The starting design is a nanobody that rests all three CDR loops on the β-strands and adjoining loops of its target, an (S)-ureidoglycine aminohydrolase cupin domain-containing protein from Alphaproteobacteria. All structures and binding changes here are predictions from a computational model, not observations.

Target: MATPSIVSFDSVSPEREESLPAAEKLISGTPHQLTENIYEGASGKFFTGFWSSDIGKWHVNYDGEEEFCHILEGEIILTSTEGEAQEFRAGDRFVVPAGFTGTWETVVPCKKLYVISLVG

Starting nanobody: QVQLVESGGGLVQSGDSLRLSCTASGRIVNVIRMGWYRQAPGKRRELVADISAVDIPRYADSVKGRFTISRDNTKDTVYLQMNSLKPEDTAVYYCNAERLFRTSEYWGKGTQVTVSS

A model of the two together, with the target as the first chain:
């Protein structure tokens, strides 16, 4: 196998893709999301890029994936199904481990750098 | 652009088997999950089974032990093996490909499965 090239974020012009949480997951607001995925690993198990969200709250389930987040702008609250809440804002870094179930709330329009690994 | 094309539906008797297949008409990127939903007349569309890009399957309780989902490693193709079919499995079966952050989903046009008693 030939050595793959290093991918600089600056050298990629990603598609800007809009979305909303699934209607059945939405709790409040109209959190328009924008995704700019920079890189997908050859096996389809690794993703990194930028994601943004308007104000809103929705259910999340990290079944089969884990995510590193670096919040670049704004403020969010992650709350587990057991009610434990943590707030993160610009400059914060955290990991959502595989199996986390709860809610994501964007309280100030936000942007993050993410790395997602599918777990199996 | 990209379309998901289902095949393998039909009319069968209770207890029979069917195998559905779904193939993308072109390259799809950033797919984290592919699978099958079904909708019977007058009912909401429901998940039947899906399989992640790391080959982890999920099944609705109503089909566990009877249905098996799998992927073709060389193509963007997913299969649903449906054994021990029951009349309540009668529905239109839709192929779905879920992309990262639900930026967009690809849906097929559906294939009818009818199970007579």
């Amino acid at each position: 196998m030939a050595t793959p090239s290093i991918v600089s974020f600056d050298s990629v012009s990603p598609e800007r893709e809009e979305s909303l949480p699934a209607a059945e997951k939405l709790i409040s607001g109209t959190p328009h999301q924008l995704t700019e995925n920079i890189y997908e690993g050859a096996s389809g198990k690794f993703f990194t890029g930028f994601w943004s969200s308007d104000i809103g709250k929705w259910h999340v389930n990290y079944d089969g994936e884990e995510e590193f987040c670096h919040i670049l702008e704004g403020e969010i609250i992650l709350t587990s199904t057991e009610g434990e809440a943590q707030e993160f804002r610009a400059g914060d870094r955290f990991v959502v481990p595989a199996g986390f179930t709860g809610t994501w709330e964007t309280v100030v329009p936000c942007k993050k750098l993410y790395v997602i690994s599918l777990v199996g | 652009q990209v379309q998901l094309v289902e095949s393998g539906g039909g009319l069968v008797q209770s207890g029979d088997s069917l195998r559905l297949s779904c193939t993308a008409s072109g390259r799809i990127v950033n797919v984290i999950r592919m699978g099958w939903y079904r909708q019977a007349p007058g009912k909401r569309r429901e998940l039947v089974a899906d399989i992640s890009a790391v080959d982890i399957p999920r099944y609705a309780d109503s089909v566990k032990g009877r249905f098996t989902i799998s992927r073709d490693n060389t193509k963007d193709t997913v299969y649903l093996q449906m054994n021990s079919l029951k009349p309540e499995d009668t529905a239109v079966y839709y192929c779905n490909a879920e992309r990262l952050f639900r930026t967009s989903e690809y849906w097929g046009k559906g294939t009818q499965v009818t199970v007579s008693s």

Numbering runs sequentially along each chain, with no antibody scheme. In the binder's CDR3, L100 and F101 lie against a largely hydrophobic surface that includes target F47, W51, Y114 and I116, while R99 pairs with target E17. CDR1 touches target N37, F47 and L118, and CDR2 sits by target K45 and G120. Every mutation is in the binder, and each variant is compared with the parent, the best design so far.

## Positions 99 and 101

R99 forms a salt bridge with target E17, and F101 packs against target T35, W51, K112, Y114 and I116. What follows from R to T at position 99 and F to Q at position 101?

The pair is predicted to destabilize the complex greatly, and no reliable pose emerges. Losing a charge pair and a large hydrophobic contact together may be too much.

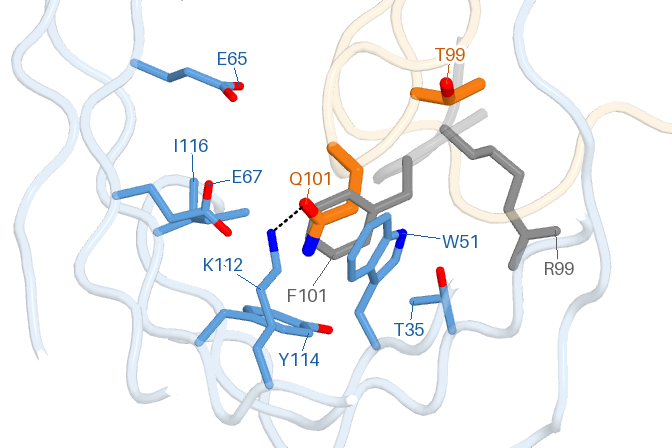
R to T at 99 and F to Q at 101 near target W51, Y114 and I116, with old side chains gray, new ones orange and target residues blue. In every panel, a dashed line is a polar contact in that particular model; some don't hold up in repeat predictions, and the text doesn't count them.

## Positions 100, 102 and 104

L100 touches target N37, F47 and Y114, R102 rests on target A22, and S104 grazes target E17. How does the binder fare with L to A at position 100, R to K at 102 and S to H at 104?

Predicted binding is sharply reduced, and the binder's placement becomes uncertain. Alanine may leave a gap beside the target's aromatic rings, though three simultaneous changes obscure the cause.

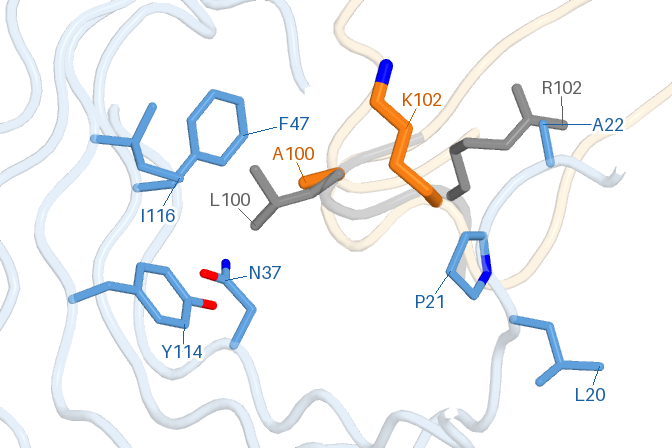
L to A at 100 and R to K at 102, laid onto the parent's pose near target A22, F47 and Y114.

## Positions 56, 100 and 104

Take I to T at position 56, which contacts target G120, with L to I at 100 and S to E at 104. Can isoleucine stand in for leucine against target F47?

This variant is predicted to bind more weakly and has no dependable pose. Isoleucine branches closer to the backbone and may fit poorly, but E104 could also repel target E17.

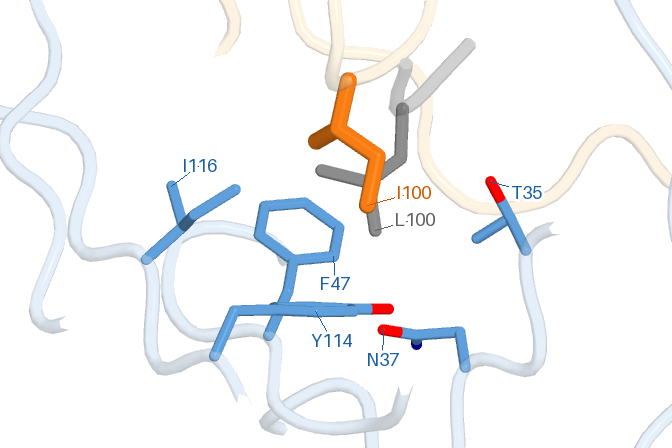
L to I at 100, beside target N37, F47 and Y114.

## Positions 52 and 53

In CDR2, S52 has no lasting contact, and A53 only brushes target G44 and L118. What do S to L at position 52 and A to G at 53 do?

They are predicted to stabilize the complex, and this variant becomes the parent. L52 packs against target G64 and L118, plausibly burying more hydrophobic surface. The pose also shifts: binder D55 pairs with target K45, and N30 hydrogen-bonds to target E17, while V54 moves to target S43.

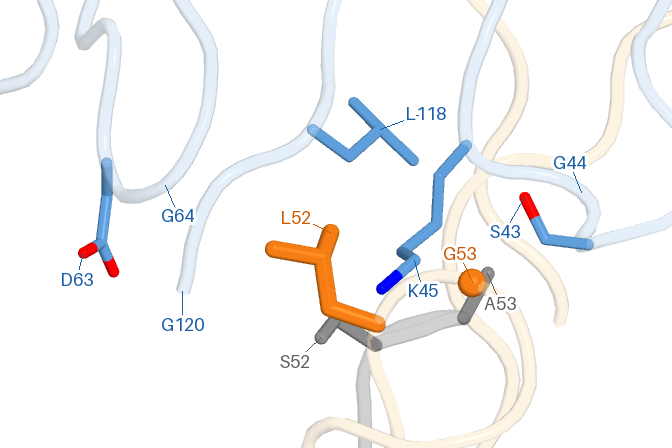
S to L at 52 and A to G at 53, near target G44, G64 and L118.

## Positions 30, 58 and 101

N30 touches target E17 and N37, R58 pairs with target D63, and F101 still lies by target W51. What comes of N to D at position 30, R to K at 58 and F to L at 101?

The set is predicted to be harmful. L101 retains most of the packing, but D30 puts a negative charge near target E40, and K58 loses the salt bridge. Electrostatics is therefore a likely cause.

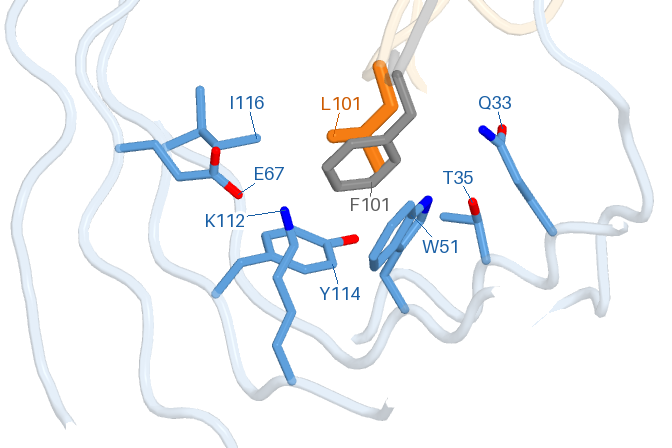
F to L at 101, among target T35, W51, Y114 and I116.

## Positions 58, 99 and 101

R58 and R99 pair with target D63 and E17, respectively. What happens with R to V at position 58, R to K at 99 and F to I at 101, beside target W51?

Predicted binding falls steeply, with no trustworthy pose. Lysine keeps its charge, so the likelier suspects are the lost salt bridge at 58 and the branched shape at 101.

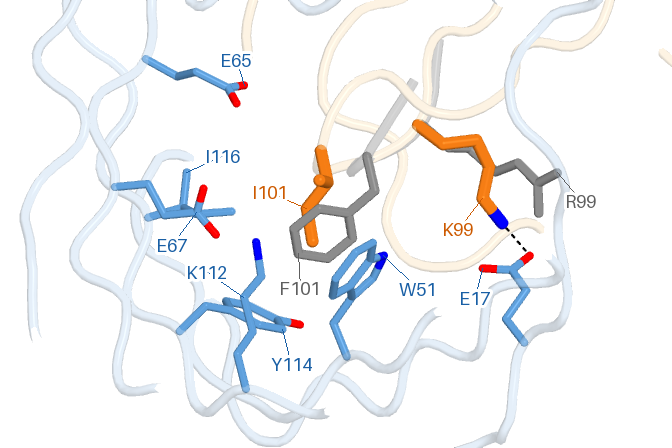
R to K at 99 and F to I at 101, near target E17, W51 and Y114.

## Positions 53 and 99

G53 lightly touches target S43, G44, K45 and L118. How does G to P at position 53 fare alongside R to M at 99, the partner of target E17?

The variant is predicted to bind far more weakly and cannot be placed with confidence. Proline may distort a turn that suits glycine, and methionine cannot form the salt bridge.

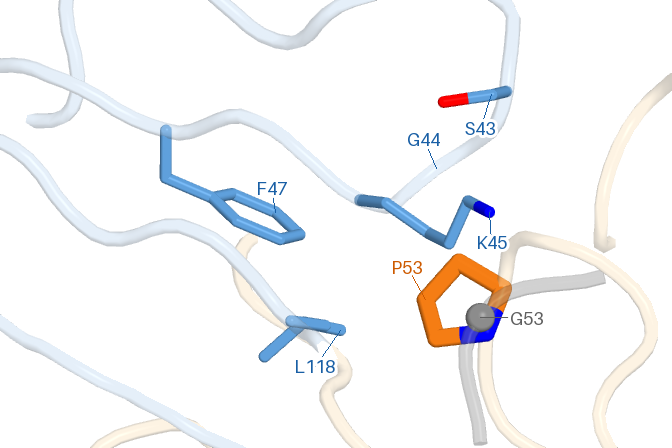
G to P at 53, laid onto the parent's pose near target G44, K45 and L118.

## Positions 32, 33 and 101

I32 lies against target F47 and L118, R33 hydrogen-bonds to the backbone of target D63, and F101 sits by target W51. What is the effect of I to E at position 32, R to N at 33 and F to R at 101?

Predicted binding is essentially unchanged, and the parent stays. E32 comes close to the like-charged target E65, and N33 loses contact. R101, though near target K112, packs against target T35, W51 and Y114 and pairs with target E67, which may offset the losses.

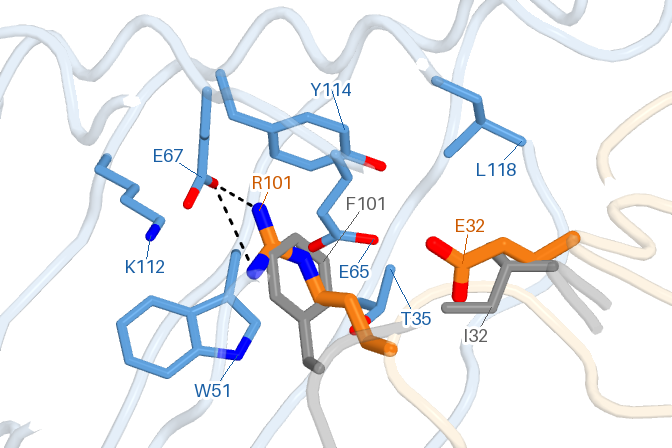
I to E at 32 and F to R at 101, near target W51, E65, E67 and L118.

## Positions 31 and 101

V31 just reaches target F47, while F101 covers the patch around target W51. What about V to I at position 31 with F to D at 101?

These mutations are predicted to destabilize the complex. I31 makes no lasting contact, and D101 trades the packing for a hydrogen bond to target S19. A short, charged side chain probably suits this patch poorly.

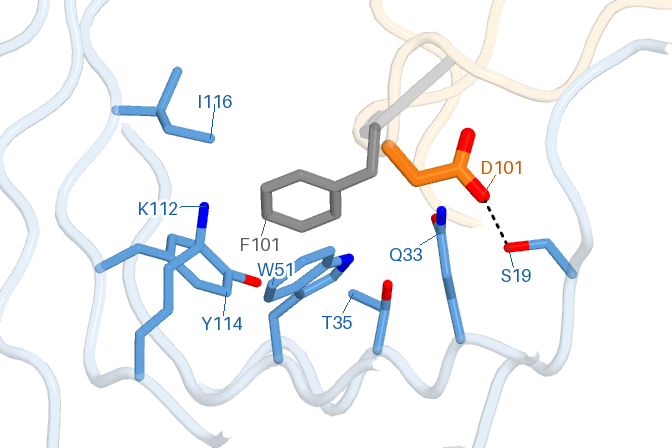
F to D at 101, near target S19, W51 and Y114.

## Positions 30 and 54

N30 hydrogen-bonds to target E17 and touches target N37, and V54 has a backbone hydrogen bond with target S43. What results from N to L at position 30 and V to P at 54?

Predicted binding is improved, and both mutations carry forward. L30 packs against target N37 and F47, and P54 against target K45. Nonpolar contact seems to outweigh the lost hydrogen bonds, and proline may stiffen the loop.

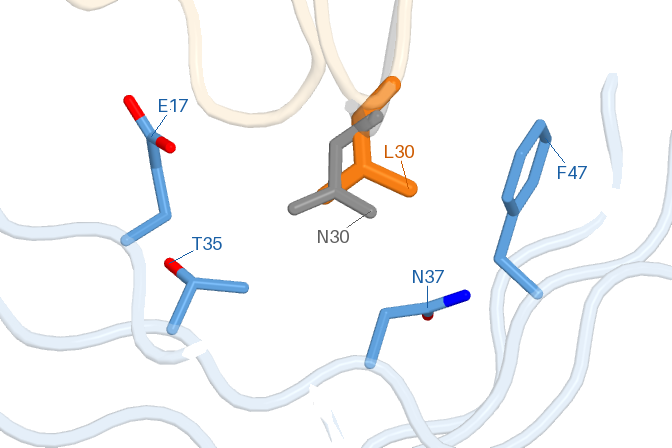
N to L at 30, near target E17, N37 and F47.

## Positions 55 and 102

D55 pairs with target K45. R102 now pairs with target E65 and hydrogen-bonds to the backbone of target N61 and D63. How do D to E at position 55 and R to T at 102 fare?

Weaker binding is predicted. E55 keeps the salt bridge, whereas T102 scarcely reaches the target. The lost arginine contacts are conspicuous, but threonine's shape or the longer acid at 55 could be the cost instead.

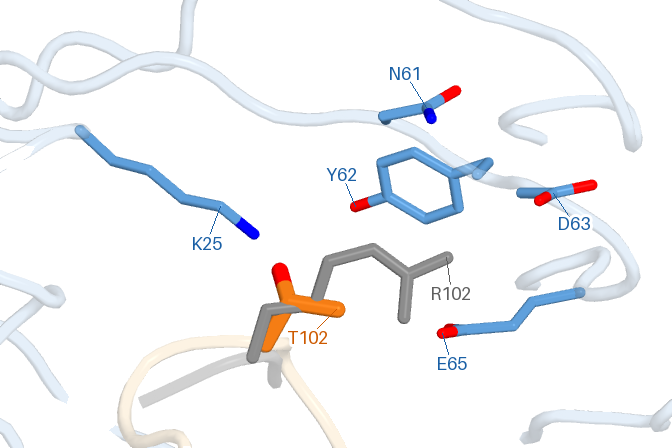
R to T at 102, near target N61, D63 and E65.

## Positions 29, 52 and 100

V29 skims target E15 and E17, L52 contacts target G64 and L118, and L100 contacts target F47 and I116. What follows from V to N at position 29, L to T at 52 and L to S at 100?

The combination is predicted to be very harmful and yields no reliable pose. Replacing both leucines with small polar residues probably removes packing at two separate sites.

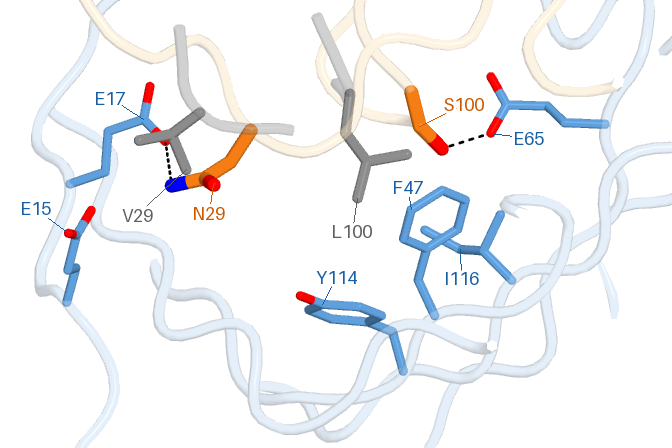
V to N at 29 and L to S at 100, near target E17, F47 and I116.

## Positions 32, 101 and 103

I32 touches target F47, E65 and L118, F101 lies by target W51, and T103 contacts target S19 and A22. What do I to L at position 32, F to L at 101 and T to S at 103 change?

They are predicted to be harmless but bring no gain, so the parent stays. L32 and S103 lose most of their contact, while L101 holds on to target W51, Y114 and I116. Binder L100 gains contact with target E65 and L118, perhaps compensating.

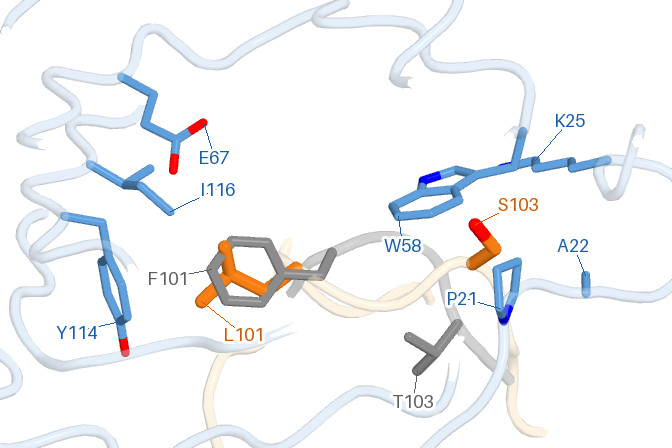
F to L at 101 and T to S at 103, near target A22, Y114 and I116.

## Positions 27 and 53

R27 pairs with target E15, and G53 sits lightly by target G44 and L118. Do R to K at position 27 and G to A at 53 matter?

Predicted binding is reduced. K27 loses the salt bridge. A53 adds little contact, and its neighbors D55 and I56 both let go of target K45, suggesting that the methyl group nudges CDR2. Either mutation could be responsible.

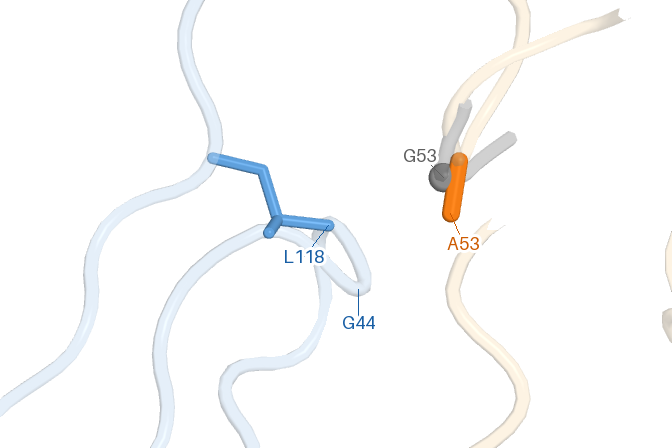
G to A at 53, beside target G44 and L118.

## Positions 99, 101 and 102

R99 and R102 pair with target E17 and E65, flanking F101 on its hydrophobic patch. What happens with R to T at position 99, F to L at 101 and R to G at 102?

Predicted binding is about the same, and the parent is retained. Both salt bridges vanish, while L101 still packs against target W51, Y114 and I116. Neither arginine appears indispensable here, though the contacts do not show what makes up for them.

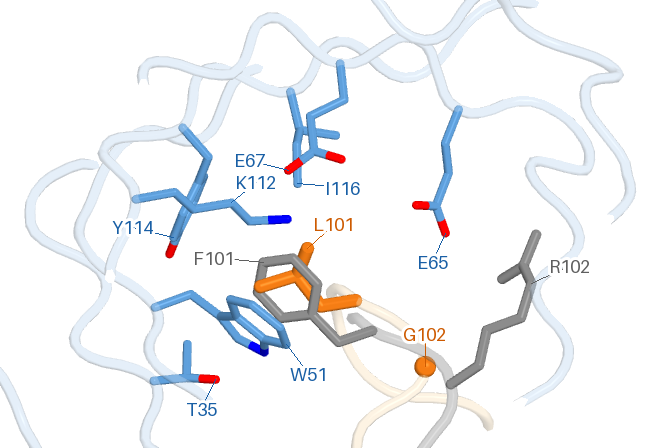
F to L at 101 and R to G at 102, near target W51, E65 and Y114.

## Positions 55, 101 and 103

D55 pairs with target K45, F101 touches target T35, W51, Y114 and I116, and T103 lies by target S19 and A22. How do D to P at position 55, F to W at 101 and T to S at 103 fare?

A large destabilization is predicted. W101 makes many contacts, including hydrogen bonds to target E65 and E67, but leaves target T35 and Y114. P55 cannot form the salt bridge, and R102 loses its own. The bulkier ring may displace CDR3, although the proline could be equally costly.

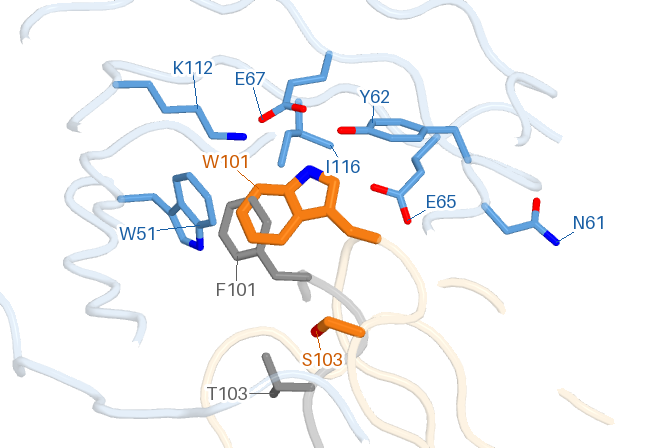
F to W at 101 and T to S at 103, near target W51, E65 and E67.

## Positions 99 and 100

R99 pairs with target E17, and L100 rests on target F47 and I116. What comes of R to T at position 99 with L to Y at 100?

The variant is predicted to bind more weakly. T99 loses contact, Y100 hydrogen-bonds to target E67, and neither Y100 nor I32 packs against target F47. Since T99 has been tolerated in other company, tyrosine is the likelier cause.

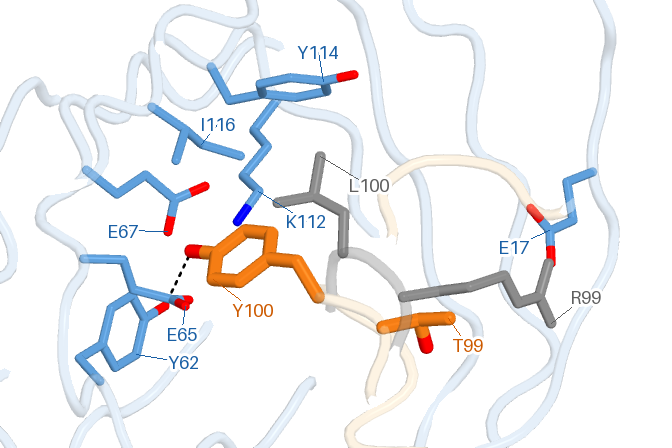
R to T at 99 and L to Y at 100, near target E17, E67 and I116.

## Positions 29, 99 and 102

V29 hardly touches target E15 and E17, while R99 and R102 pair with target E17 and E65. What results from V to F at position 29, R to K at 99 and R to G at 102?

Tighter binding is predicted, making this the new parent. F29 packs against target E15, E17 and T35, K99 preserves the salt bridge, and G102 forms a backbone hydrogen bond with target A22. The ring probably covers surface that valine could not reach, though its share is not isolated.

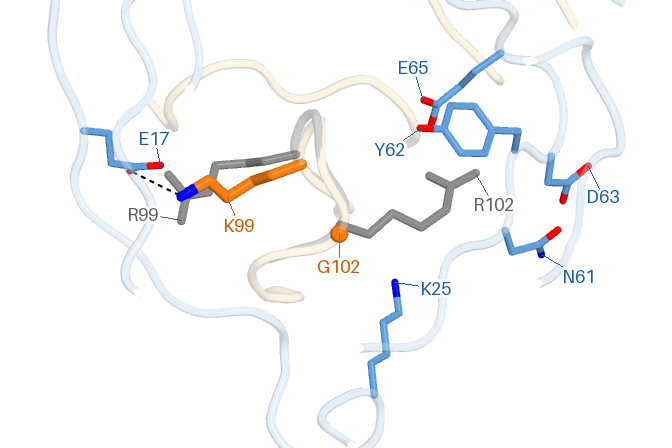
R to K at 99 and R to G at 102, near target E17, D63 and E65.

## Positions 28, 32 and 101

I28 has no lasting contact, I32 touches target F47, E65 and L118, and F101 remains by target W51. What do I to T at position 28, I to V at 32 and F to M at 101 do?

Together they are predicted to stabilize the complex, and all are kept. T28 stays off the target, and V32 retains target F47 and L118. M101 packs against target W51, Y114 and I116, and its backbone hydrogen-bonds to target E65. Flexible methionine may let CDR3 settle, as L100 now also reaches target Y114.

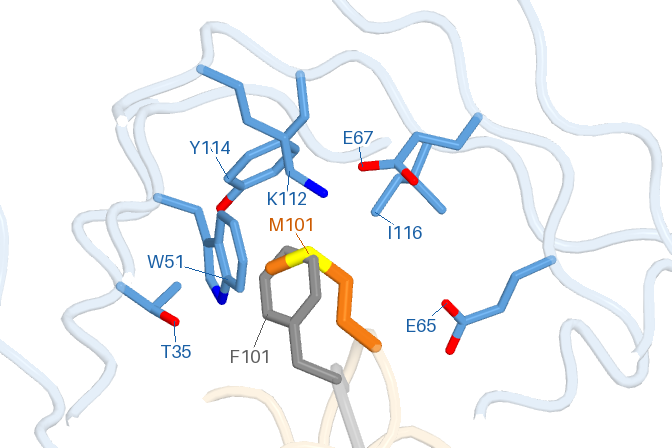
F to M at 101, among target W51, E65, Y114 and I116.

## What the target favors

That variant is the best overall, with a confidently modelled interface and predicted binding far better than that of the starting design.

Final nanobody: QVQLVESGGGLVQSGDSLRLSCTASGRTFLVVRMGWYRQAPGKRRELVADILGPDIPRYADSVKGRFTISRDNTKDTVYLQMNSLKPEDTAVYYCNAEKLMGTSEYWGKGTQVTVSS

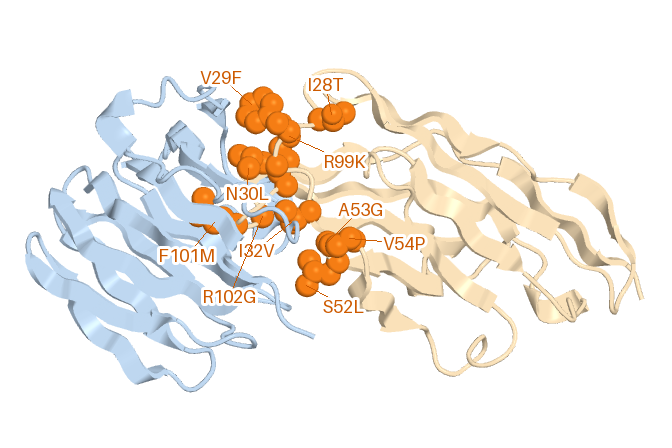
The whole final complex, with the target pale blue, the binder pale orange and side chains that differ from the start as orange spheres.

The predictions favor nonpolar side chains across the target's strands: binder L30, V32 and L100 around target F47, L52 against target L118, and M101 against target W51, Y114 and I116. Every variant replacing leucine at 100 loses ground. Position 101 is more permissive, with F, M, L or R appearing in variants that hold their own, while Q, D, I and W appear only in those that do not.

Around this core, the predictions favor a ring at 29, glycine at 53, proline at 54 and complementary charges. Binder R27 meets target E15, K99 meets target E17, R33 and R58 meet target D63, framework K75 meets target E40, and D55 meets target K45. Position 102 can do without a side chain.

The patterns to avoid appear to be shrinking the core leucines, crowding CDR3 with larger rings, proline at 53 or 55, and an acid at 30. Because mutations always come in groups, each single-position preference remains an inference.